The target is an ectoine hydroxylase-related dioxygenase of the phytanoyl-CoA dioxygenase (PhyH) family.

Target sequence: MTTRTADEPTSTAAEPADQARLDQLADDYRRNGFVLIPGLLTAEEAASYRQTSHDLLARLNRPDDPTWASASEVSMGQATSLKHLHDAQFYDAAYSRLLTDPRFTKVAAAVLGTPNVQLHHTKLFVKPPENGSPFPLHQDHPFFPHTHNRVAAAIFHFDDAPEEKGCVRVIPGSHADGPREHDPTGSFHLPDVPFDDAIPQPAKAGDVLFFSCLTVHGSGVNVSDEARTTWLVQFRDPADPPLTDAHNHSLGQGMMLTGIDPTGRQAAR

Starting nanobody binder, numbered sequentially along the chain: QLQLVESGGGLVQAGGSMRLSCAASRNVFDFEMGWHRQAPGKQRELVAKIGGALTYYADSVKGRFTISRDNTKNTVYLQMNSLKVEDTAVYYCAAYDMDIREDYWGQGTQVTVSS

Predicted structure:
């Protein structure tokens, strides 16, 4: 009889080699402000989430459905667009399962430096083919600032995201300079940072990109003939007080993904 | 088809206060919301903008105006204190997608500050 199946959950402690991997990922994240995890999901899993995501967006994208927002913009001389949905985890249980999957939550805990990880919000993105909208360079921090900046994003890739699909771009080390002022023209963005200073982070379906709330990032236009499907998960240290109540109406905010909430404030939303 | 309807404008004495409201026809949680104004003979100018917790104020109104929003009511507010005659303008509510390519505009509301 093995003691693992009788006495201990399989996900409560890392094996020594797995802990060394998590420690290295945390170190890379601290140094660069981001880390890309290859193959966190299998290609088959990513394809399943891609199909689920597209079916969900098609089902909800009706004239009488208030959950869709899309915009078009002239970019590189052509109109562009984006489709997105907040809180996909309230529309399909597959997303809830992923939020608590140890493959994700162990990395989330490692990059935050805490065993306790709490959901802030999620957003599903589809960059449509041919003119999927870019995101200008920005930091997440000023949109939902926290006292200690123990807030991070994970971008799950449900599609291959090469540069021609408008993959995420980051400025390595940019988190170290702290919060920066954003310009209100168009989207709030960083005015003094050339877009090309951000380094493309091409990814394959199943890869997950983690980055700090202080890391400067954005993305280009999807000029390919295929959609780019990603799922953004923002998560936080529950002990790090927010400075505002921004996103206080996200339906998923406050859900524990792993560990405990040491503050005990579960009933006051 | 996002529609924006401003209200709350009118006549106010210099030094007074006024609150403008902008009701959106649907959820604007993902939008950056702003107030612009246009005085007679002048170009429209951005007065205040909010995206999440991030705010911007024109220098001419800093410390006097406050933008806020109530997402449960799909409404954005502009609280205007210590009003000056030069604040007289038509005030427009605007919505910008978080990816910001197209603006949606209200019809405007007149604010007149008398000396």
């Amino acid at each position: 009889m093995t003691t693992r199946t009788a006495d201990e959950p399989t996900s409560t402690a890392a094996e020594p080699a797995d802990q060394a991997r998590l420690d290295q990922l945390a170190d890379d994240y601290r140094r660069n402000g981001f880390v890309l995890i290859p193959g966190l999901l299998t290609a088959e899993e990513a394809a399943s989430y891609r199909q689920t995501s597209h079916d969900l967006l098609a089902r909800l994208n009706r004239p009488d459905d208030p959950t869709w927002a899309s915009a078009s913009e002239v970019s590189m001389g052509q109109a562009t667009s984006l489709k997105h949905l907040h809180d996909a985890q309230f529309y399909d249980a597959a997303y809830s399962r992923l939020l608590t999957d140890p493959r994700f939550t162990k990395v989330a805990a490692a990059v935050l430096g805490t065993p306790n990880v709490q959901l802030h919000h999620t957003k599903l993105f589809v960059k449509p083919p041919e003119n999927g909208s870019p995101f200008p360079l920005h930091q997440d921090h000023p949109f939902f600032p926290h006292t200690h900046n123990r807030v991070a994003a994970a971008i799950f890739h449900f599609d291959d995201a090469p540069e021609e699909k408008g993959c995420v771009r980051v400025i390595p080390g940019s988190h170290a300079d702290g919060p920066r002022e954003h310009d209100p023209t168009g989207s709030f963005h960083l005015p003094d940072v050339p877009f090309d200073d951000a380094i493309p982070q091409p990814a394959k379906a199943g890869d997950v990109l983690f980055f700090s709330c202080l890391t400067v990032h954005g993305s280009g236009v999807n000029v390919s003939d295929e959609a780019r499907t990603t799922w953004l998960v923002q998560f936080r240290d529950p002990a790090d007080p927010p400075l505002t109540d921004a996103h206080n109406h996200s339906l998923g905010q406050g859900m524990m993904l792993t560990g405990i909430d040491p503050t005990g404030r579960q009933a006051a939303r | 088809q996002l529609q924006l309807v401003e209200s709350g404008g009118g006549l106010v004495q210099a030094g007074g206060s006024m609150r403008l409201s902008c009701a959106a026809s649907r959820n604007v949680f993902d939008f950056e919301m702003g107030w612009h104004r246009q005085a007679p003979g002048k170009q429209r100018e951005l007065v205040a903008k909010i995206g999440g917790a991030l705010t911007y104020y024109a220098d001419s109104v800093k410390g006097r105006f406050t933008i806020s929003r109530d997402n449960t009511k799909n409404t954005v507010y502009l609280q205007m204190n210590s009003l000056k005659v030069e604040d007289t303008a038509v005030y427009y509510c605007a919505a910008y997608d978080m990816d910001i390519r197209e603006d949606y505009w209200g019809q405007g509301t007149q604010v007149t500050v008398s000396s």

Every structure and binding outcome here is a computed prediction, not a measurement.

What does p.Glu32Trp + p.Ile100Thr do to the starting nanobody? Computed binding goes down sharply, and no reliable complex emerges. In CDR1, binder Glu32 normally lies against target Ser187 and Phe188 and hydrogen-bonds to the Phe188 backbone, while Ile100 in CDR3 only grazes target Glu73. A bulky tryptophan may not fit the glutamate's place, though this round cannot separate the edits.

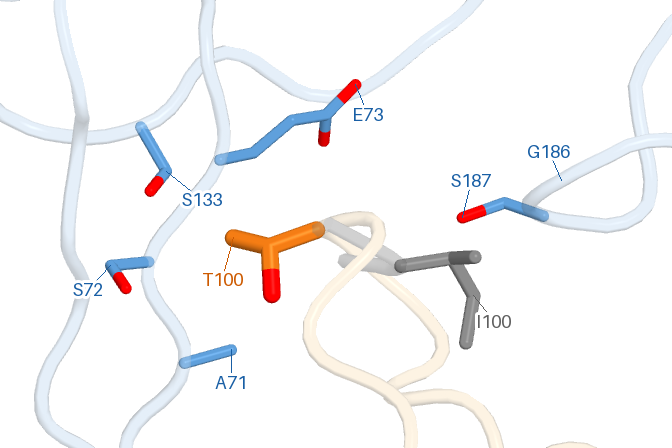
Binder p.Ile100Thr laid onto the parent pose, with the old side chain gray, the new one orange, and target residues including Ser72 and Glu73 blue. These views use one predicted model apiece and draw its polar contacts as dashes; the text follows the consensus of the predictions, so the two can differ.

How does p.Ala53Val + p.Leu54Ile fare in CDR2? It comes out far behind in the prediction, with no dependable placement. In the parent sequence, binder Ala53 and Leu54 form backbone hydrogen bonds with target Phe143 and Pro142, respectively. Both replacements branch close to the backbone, which could disturb that pairing.

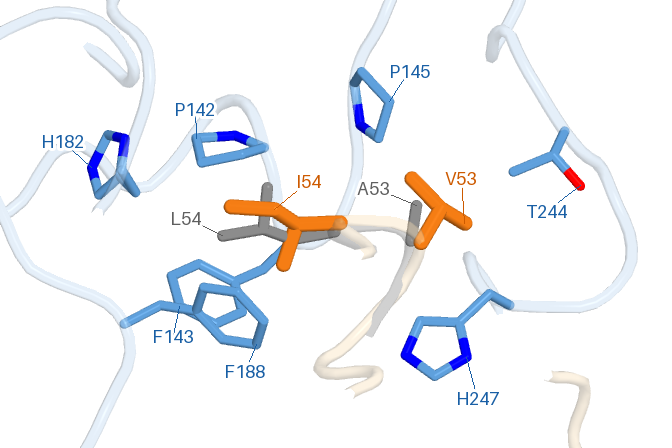
Binder p.Ala53Val + p.Leu54Ile with target Pro142, Phe143, Pro145 and Phe188.

What about p.Gly51Asn + p.Ala53Leu in the same loop? This design is predicted to bind worse. Binder Asn51 presses against target Phe143 and Phe188, which glycine only brushed, and Leu53 bonds to the backbone of target Pro142 instead of Phe143. The nanobody shifts, and its Glu32 loses the hydrogen bond to target Phe188. Added bulk may be displacing the loop.

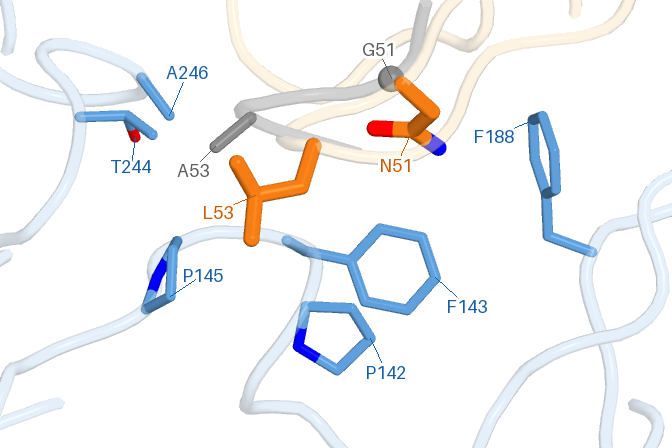
Binder p.Gly51Asn + p.Ala53Leu with target Pro142, Phe143 and Phe188.

Where does p.Tyr56His + p.Ile100Gln leave the design? Computed binding is essentially unchanged, so the starting design remains the parent sequence. In CDR2, binder His56 keeps tyrosine's contacts with target Pro184 and Phe188, suggesting that another flat ring can serve. Binder Gln100 meets target Ser72 without evident benefit.

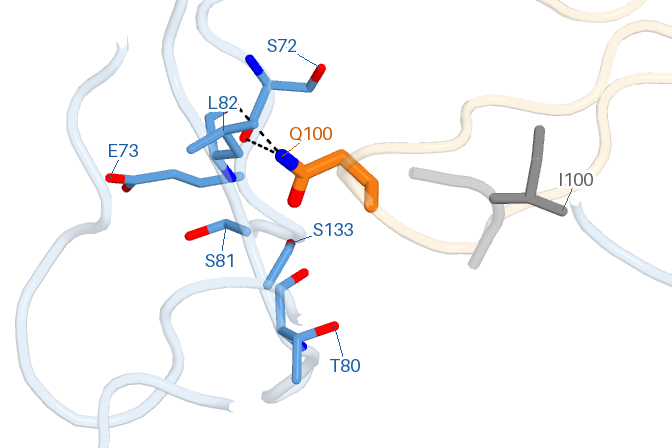
Binder p.Ile100Gln near target Ser72 and Glu73, with the old binder laid onto the new pose.

What follows from p.Asp30Tyr + p.Glu32Asn in CDR1? The nanobody is predicted to bind far worse, and its position becomes uncertain. Binder Asp30 ordinarily makes a salt bridge with target Lys123 and a hydrogen bond with target His86. Tyrosine cannot supply that charge, and the shorter Asn32 may not reach the backbone of target Phe188. Either loss could matter.

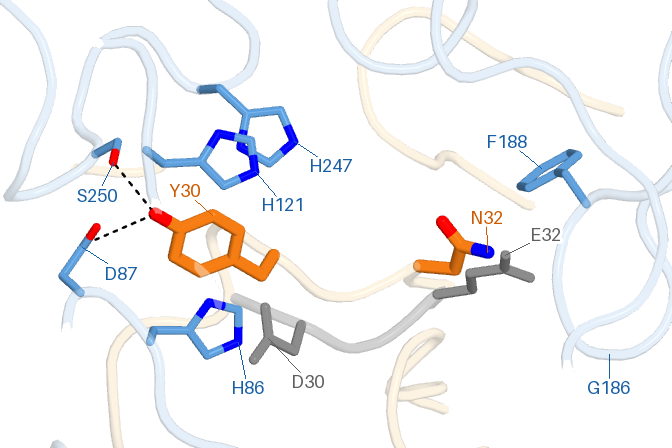
Binder p.Asp30Tyr + p.Glu32Asn with target His86, Phe188 and His247.

How does p.Leu54Phe + p.Glu102Arg compare with the parent sequence? It falls far behind in the prediction, leaving no trustworthy complex. Binder Leu54 nestles among target Pro142, Phe143, His182 and Phe188, whereas Glu102 in CDR3 hardly reaches target Ser72. Crowding by the rigid phenyl ring is plausible, although the charge reversal could also contribute.

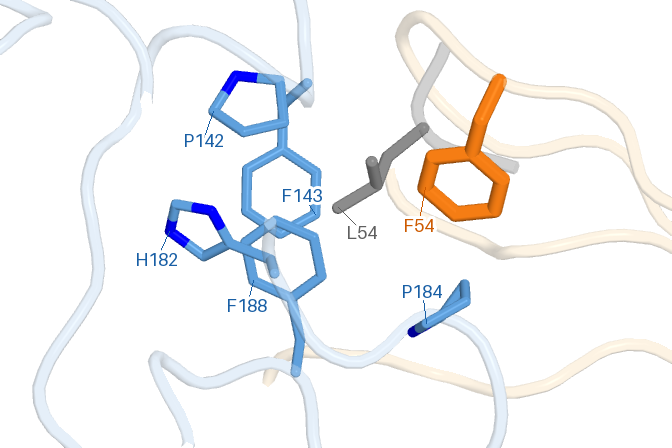
Binder p.Leu54Phe with target Pro142, Phe143, His182 and Phe188.

What happens with p.Asp30Pro + p.Ile100His? Computed binding drops steeply, and the nanobody cannot be placed reliably. Proline at binder position 30 removes the carboxylate that engages target His86 and Lys123, and it constrains the backbone. That seems a likelier cause than replacing binder Ile100, which makes little contact.

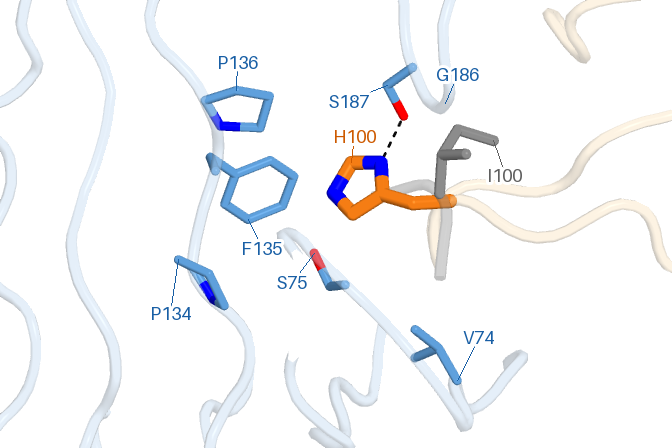
Binder p.Ile100His with target Val74, Ser75, Pro134 and Phe135.

And with p.Tyr56Ile + p.Asp99His? This pair is predicted to bind much worse, with no credible arrangement to inspect. The binder gives up the ring that rests on target Pro184 and Phe188, along with a CDR3 acid beside target Leu82 and Phe135. The earlier tolerance of His56 hints that the ring matters, but neither edit is tested alone.

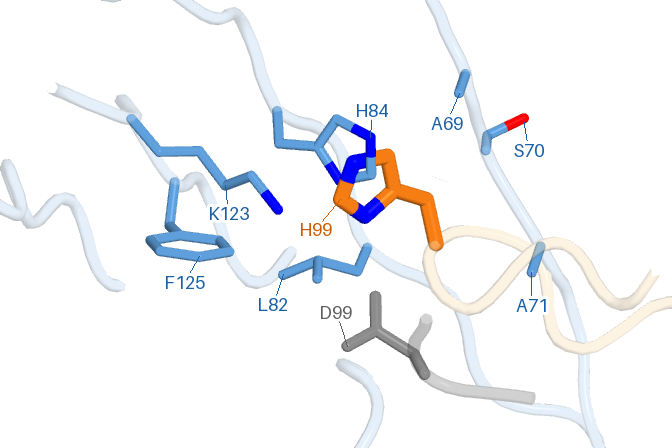
Binder p.Asp99His laid onto the parent pose, with target Leu82, His84 and Lys123.

What does p.Met98Pro + p.Asp99Glu do in CDR3? Computed binding goes up, and both edits enter the parent sequence. Binder Met98 only skimmed target Phe143 and Ser187, whereas Pro98 sits against target Phe135. Binder Glu99 keeps contact with target Phe135, trades Leu82 for His84, and gains a backbone hydrogen bond to target Ser133. Proline may steady the loop while glutamate extends its reach.

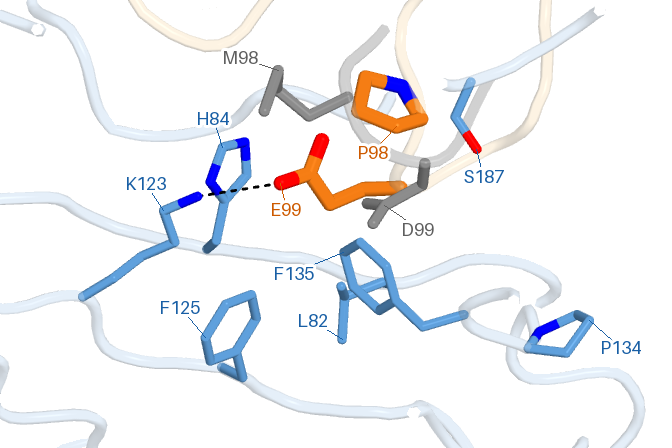
Binder p.Met98Pro + p.Asp99Glu with target Leu82, His84 and Phe135.

How does this parent sequence respond to p.Gly51Leu + p.Glu99Asp? The variant comes out far behind in the prediction. Binder Leu51 leans on target Phe143 and Phe188, while Asp99 gains a salt bridge to target Lys123 but loses Phe135 and Ser133. The nanobody moves, separating its Asp30 from target His84 and its Glu32 from target Ser187. The new contacts apparently cannot offset the wider disruption.

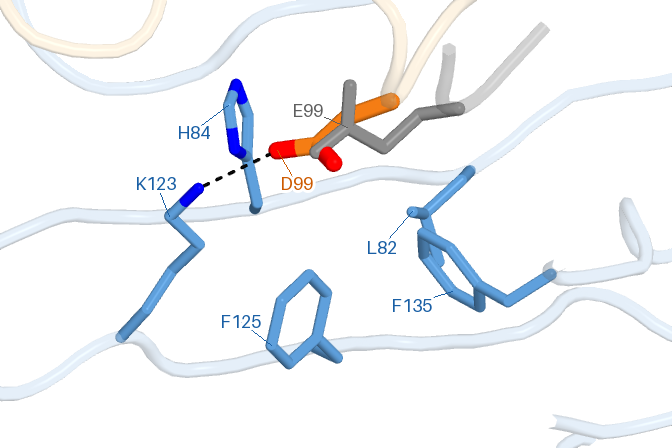
Binder p.Glu99Asp with target His84, Lys123 and Phe135.

What comes of p.Asn27Ile + p.Asp30Ile in CDR1? Computed binding goes down. Binder position 27 touches target Trp68 with either side chain. Binder Ile30 rests against target Trp68 and His86, but forfeits aspartate's hydrogen bonds to His84 and His86 and its salt bridge to Lys123. Hydrophobic contact seems a poor substitute in this polar patch.

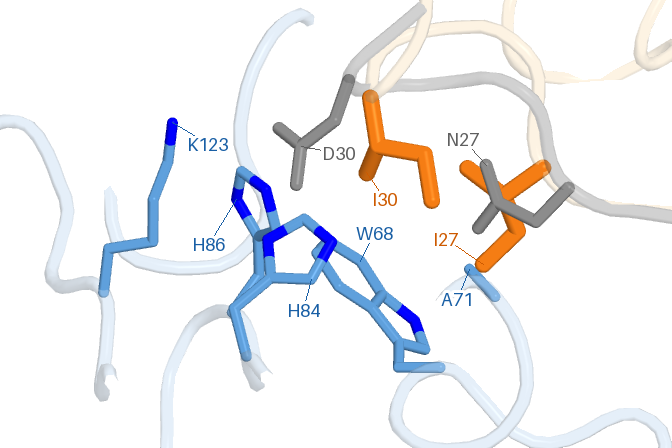
Binder p.Asn27Ile + p.Asp30Ile with target Trp68, His84, His86 and Lys123.

What is the effect of p.Arg26Asn + p.Lys49Thr? The design is predicted to bind far worse, and its placement is unresolved. Binder Arg26 in CDR1 is peripheral, but Lys49 in CDR2 hydrogen-bonds to the backbone of target Pro184 and Gly186 and lies along Phe188. Threonine is probably too short to do the same.

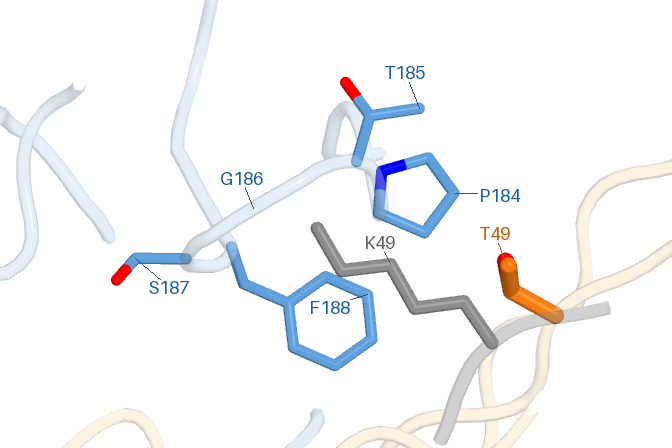
Binder p.Lys49Thr with target Pro184, Gly186 and Phe188.

How does p.Gly52Ala + p.Glu99Asp turn out? Computed binding falls a long way, with no convincing complex. Binder Gly52 in CDR2 scarcely meets target Phe143, so its contacts explain little, though the loop may need glycine's flexibility. Shortening binder Glu99 may also weaken the fit around target Ser133 and Phe135.

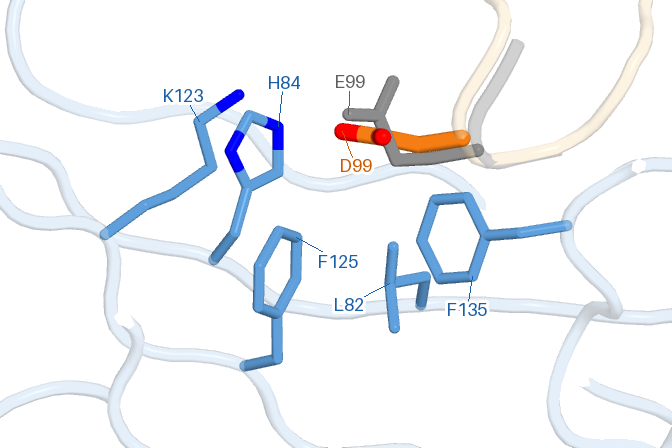
Binder p.Glu99Asp with target Leu82, His84, Lys123 and Phe135.

What about p.Asn27Asp + p.Lys49Glu? This round also ends far behind in the prediction, without a reliable binding position. Binder Asp27 adds charge where asparagine met target Trp68. Binder Glu49 cannot donate lysine's hydrogen bonds to the backbone of target Pro184 and Gly186. Together with the threonine result, this suggests a need for a long donor.

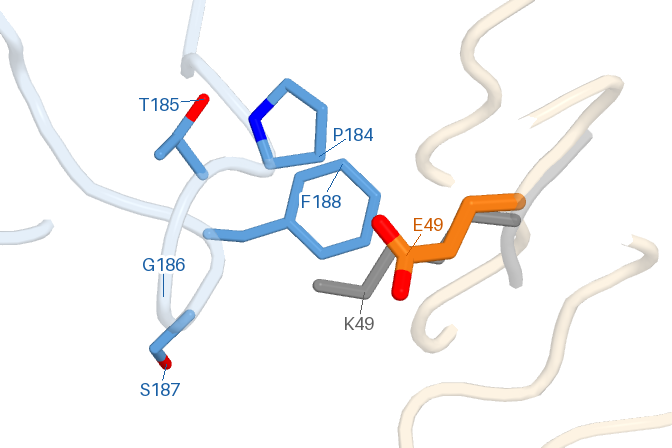
Binder p.Lys49Glu with the target loop from Pro184 to Phe188.

Where does p.Glu99Tyr + p.Arg101Lys take CDR3? It comes out ahead in the prediction, and both edits join the parent sequence. Binder Tyr99 retains target His84, Ser133 and Phe135, adds packing against Leu82 and Phe125, and hydrogen-bonds to Lys123. Its backbone also pairs with that of target Leu82. Binder Lys101 keeps arginine's contact with target Pro134 and adds a hydrogen bond to its backbone. A ring with a polar tip seems suited to this partly aromatic patch, though both edits may contribute.

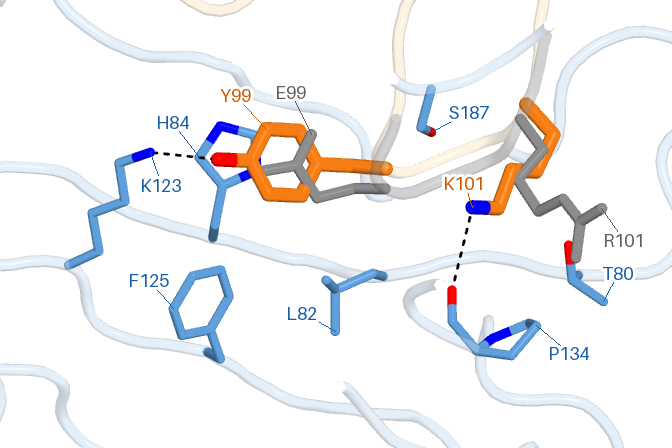
Binder p.Glu99Tyr + p.Arg101Lys with target Leu82, His84, Lys123, Phe125 and Pro134.

What does p.Phe29Leu + p.Ala53His do? Computed binding goes down heavily, so neither edit is kept. In CDR1, binder Leu29 still touches target His86. Binder His53 preserves the backbone bond to target Phe143 but loses alanine's packing against Pro145 and Thr244. Binder Lys101 also loses its hydrogen bond to target Pro134. Like valine and leucine, histidine may be too large for position 53.

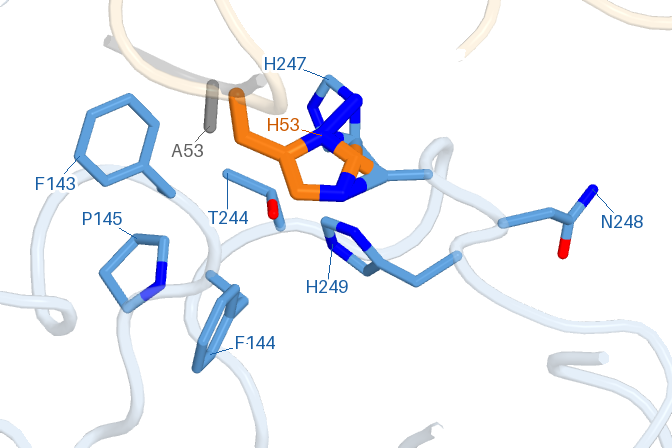
Binder p.Ala53His with target Phe143, Pro145 and Thr244.

The best design carries p.Met98Pro + p.Asp99Tyr + p.Arg101Lys relative to the start. It is predicted to bind far better than the starting nanobody, with a confidently modelled interface.

Final sequence: QLQLVESGGGLVQAGGSMRLSCAASRNVFDFEMGWHRQAPGKQRELVAKIGGALTYYADSVKGRFTISRDNTKNTVYLQMNSLKVEDTAVYYCAAYDPYIKEDYWGQGTQVTVSS

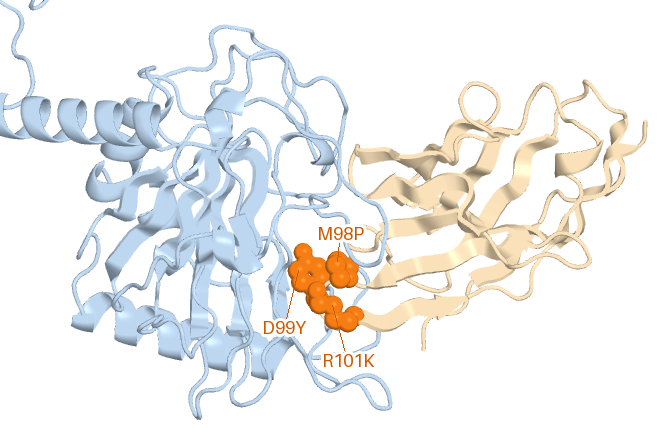
The whole final complex, with the target pale blue, the binder pale orange and side chains that differ from the start as orange spheres.

For this target, the predictions favor a CDR3 with Tyr99 against target Leu82, His84, Phe125 and Phe135, accompanied by binder Pro98 and Lys101. In CDR1, they favor acids: Asp30 for target His84, His86 and Lys123, and Glu32 for the backbone of target Phe188. In CDR2, they favor the long donor Lys49 for the target's Pro184 loop, small Ala53 and snug Leu54 along target Pro142 and Phe143, and a ring at position 56 against target Pro184 and Phe188.

The predictions argue against enlarging binder positions 51 to 53, reshaping Leu54, or giving up the native charges at 30, 32 and 49. Because every round pairs two edits, these preferences for individual positions remain inferences.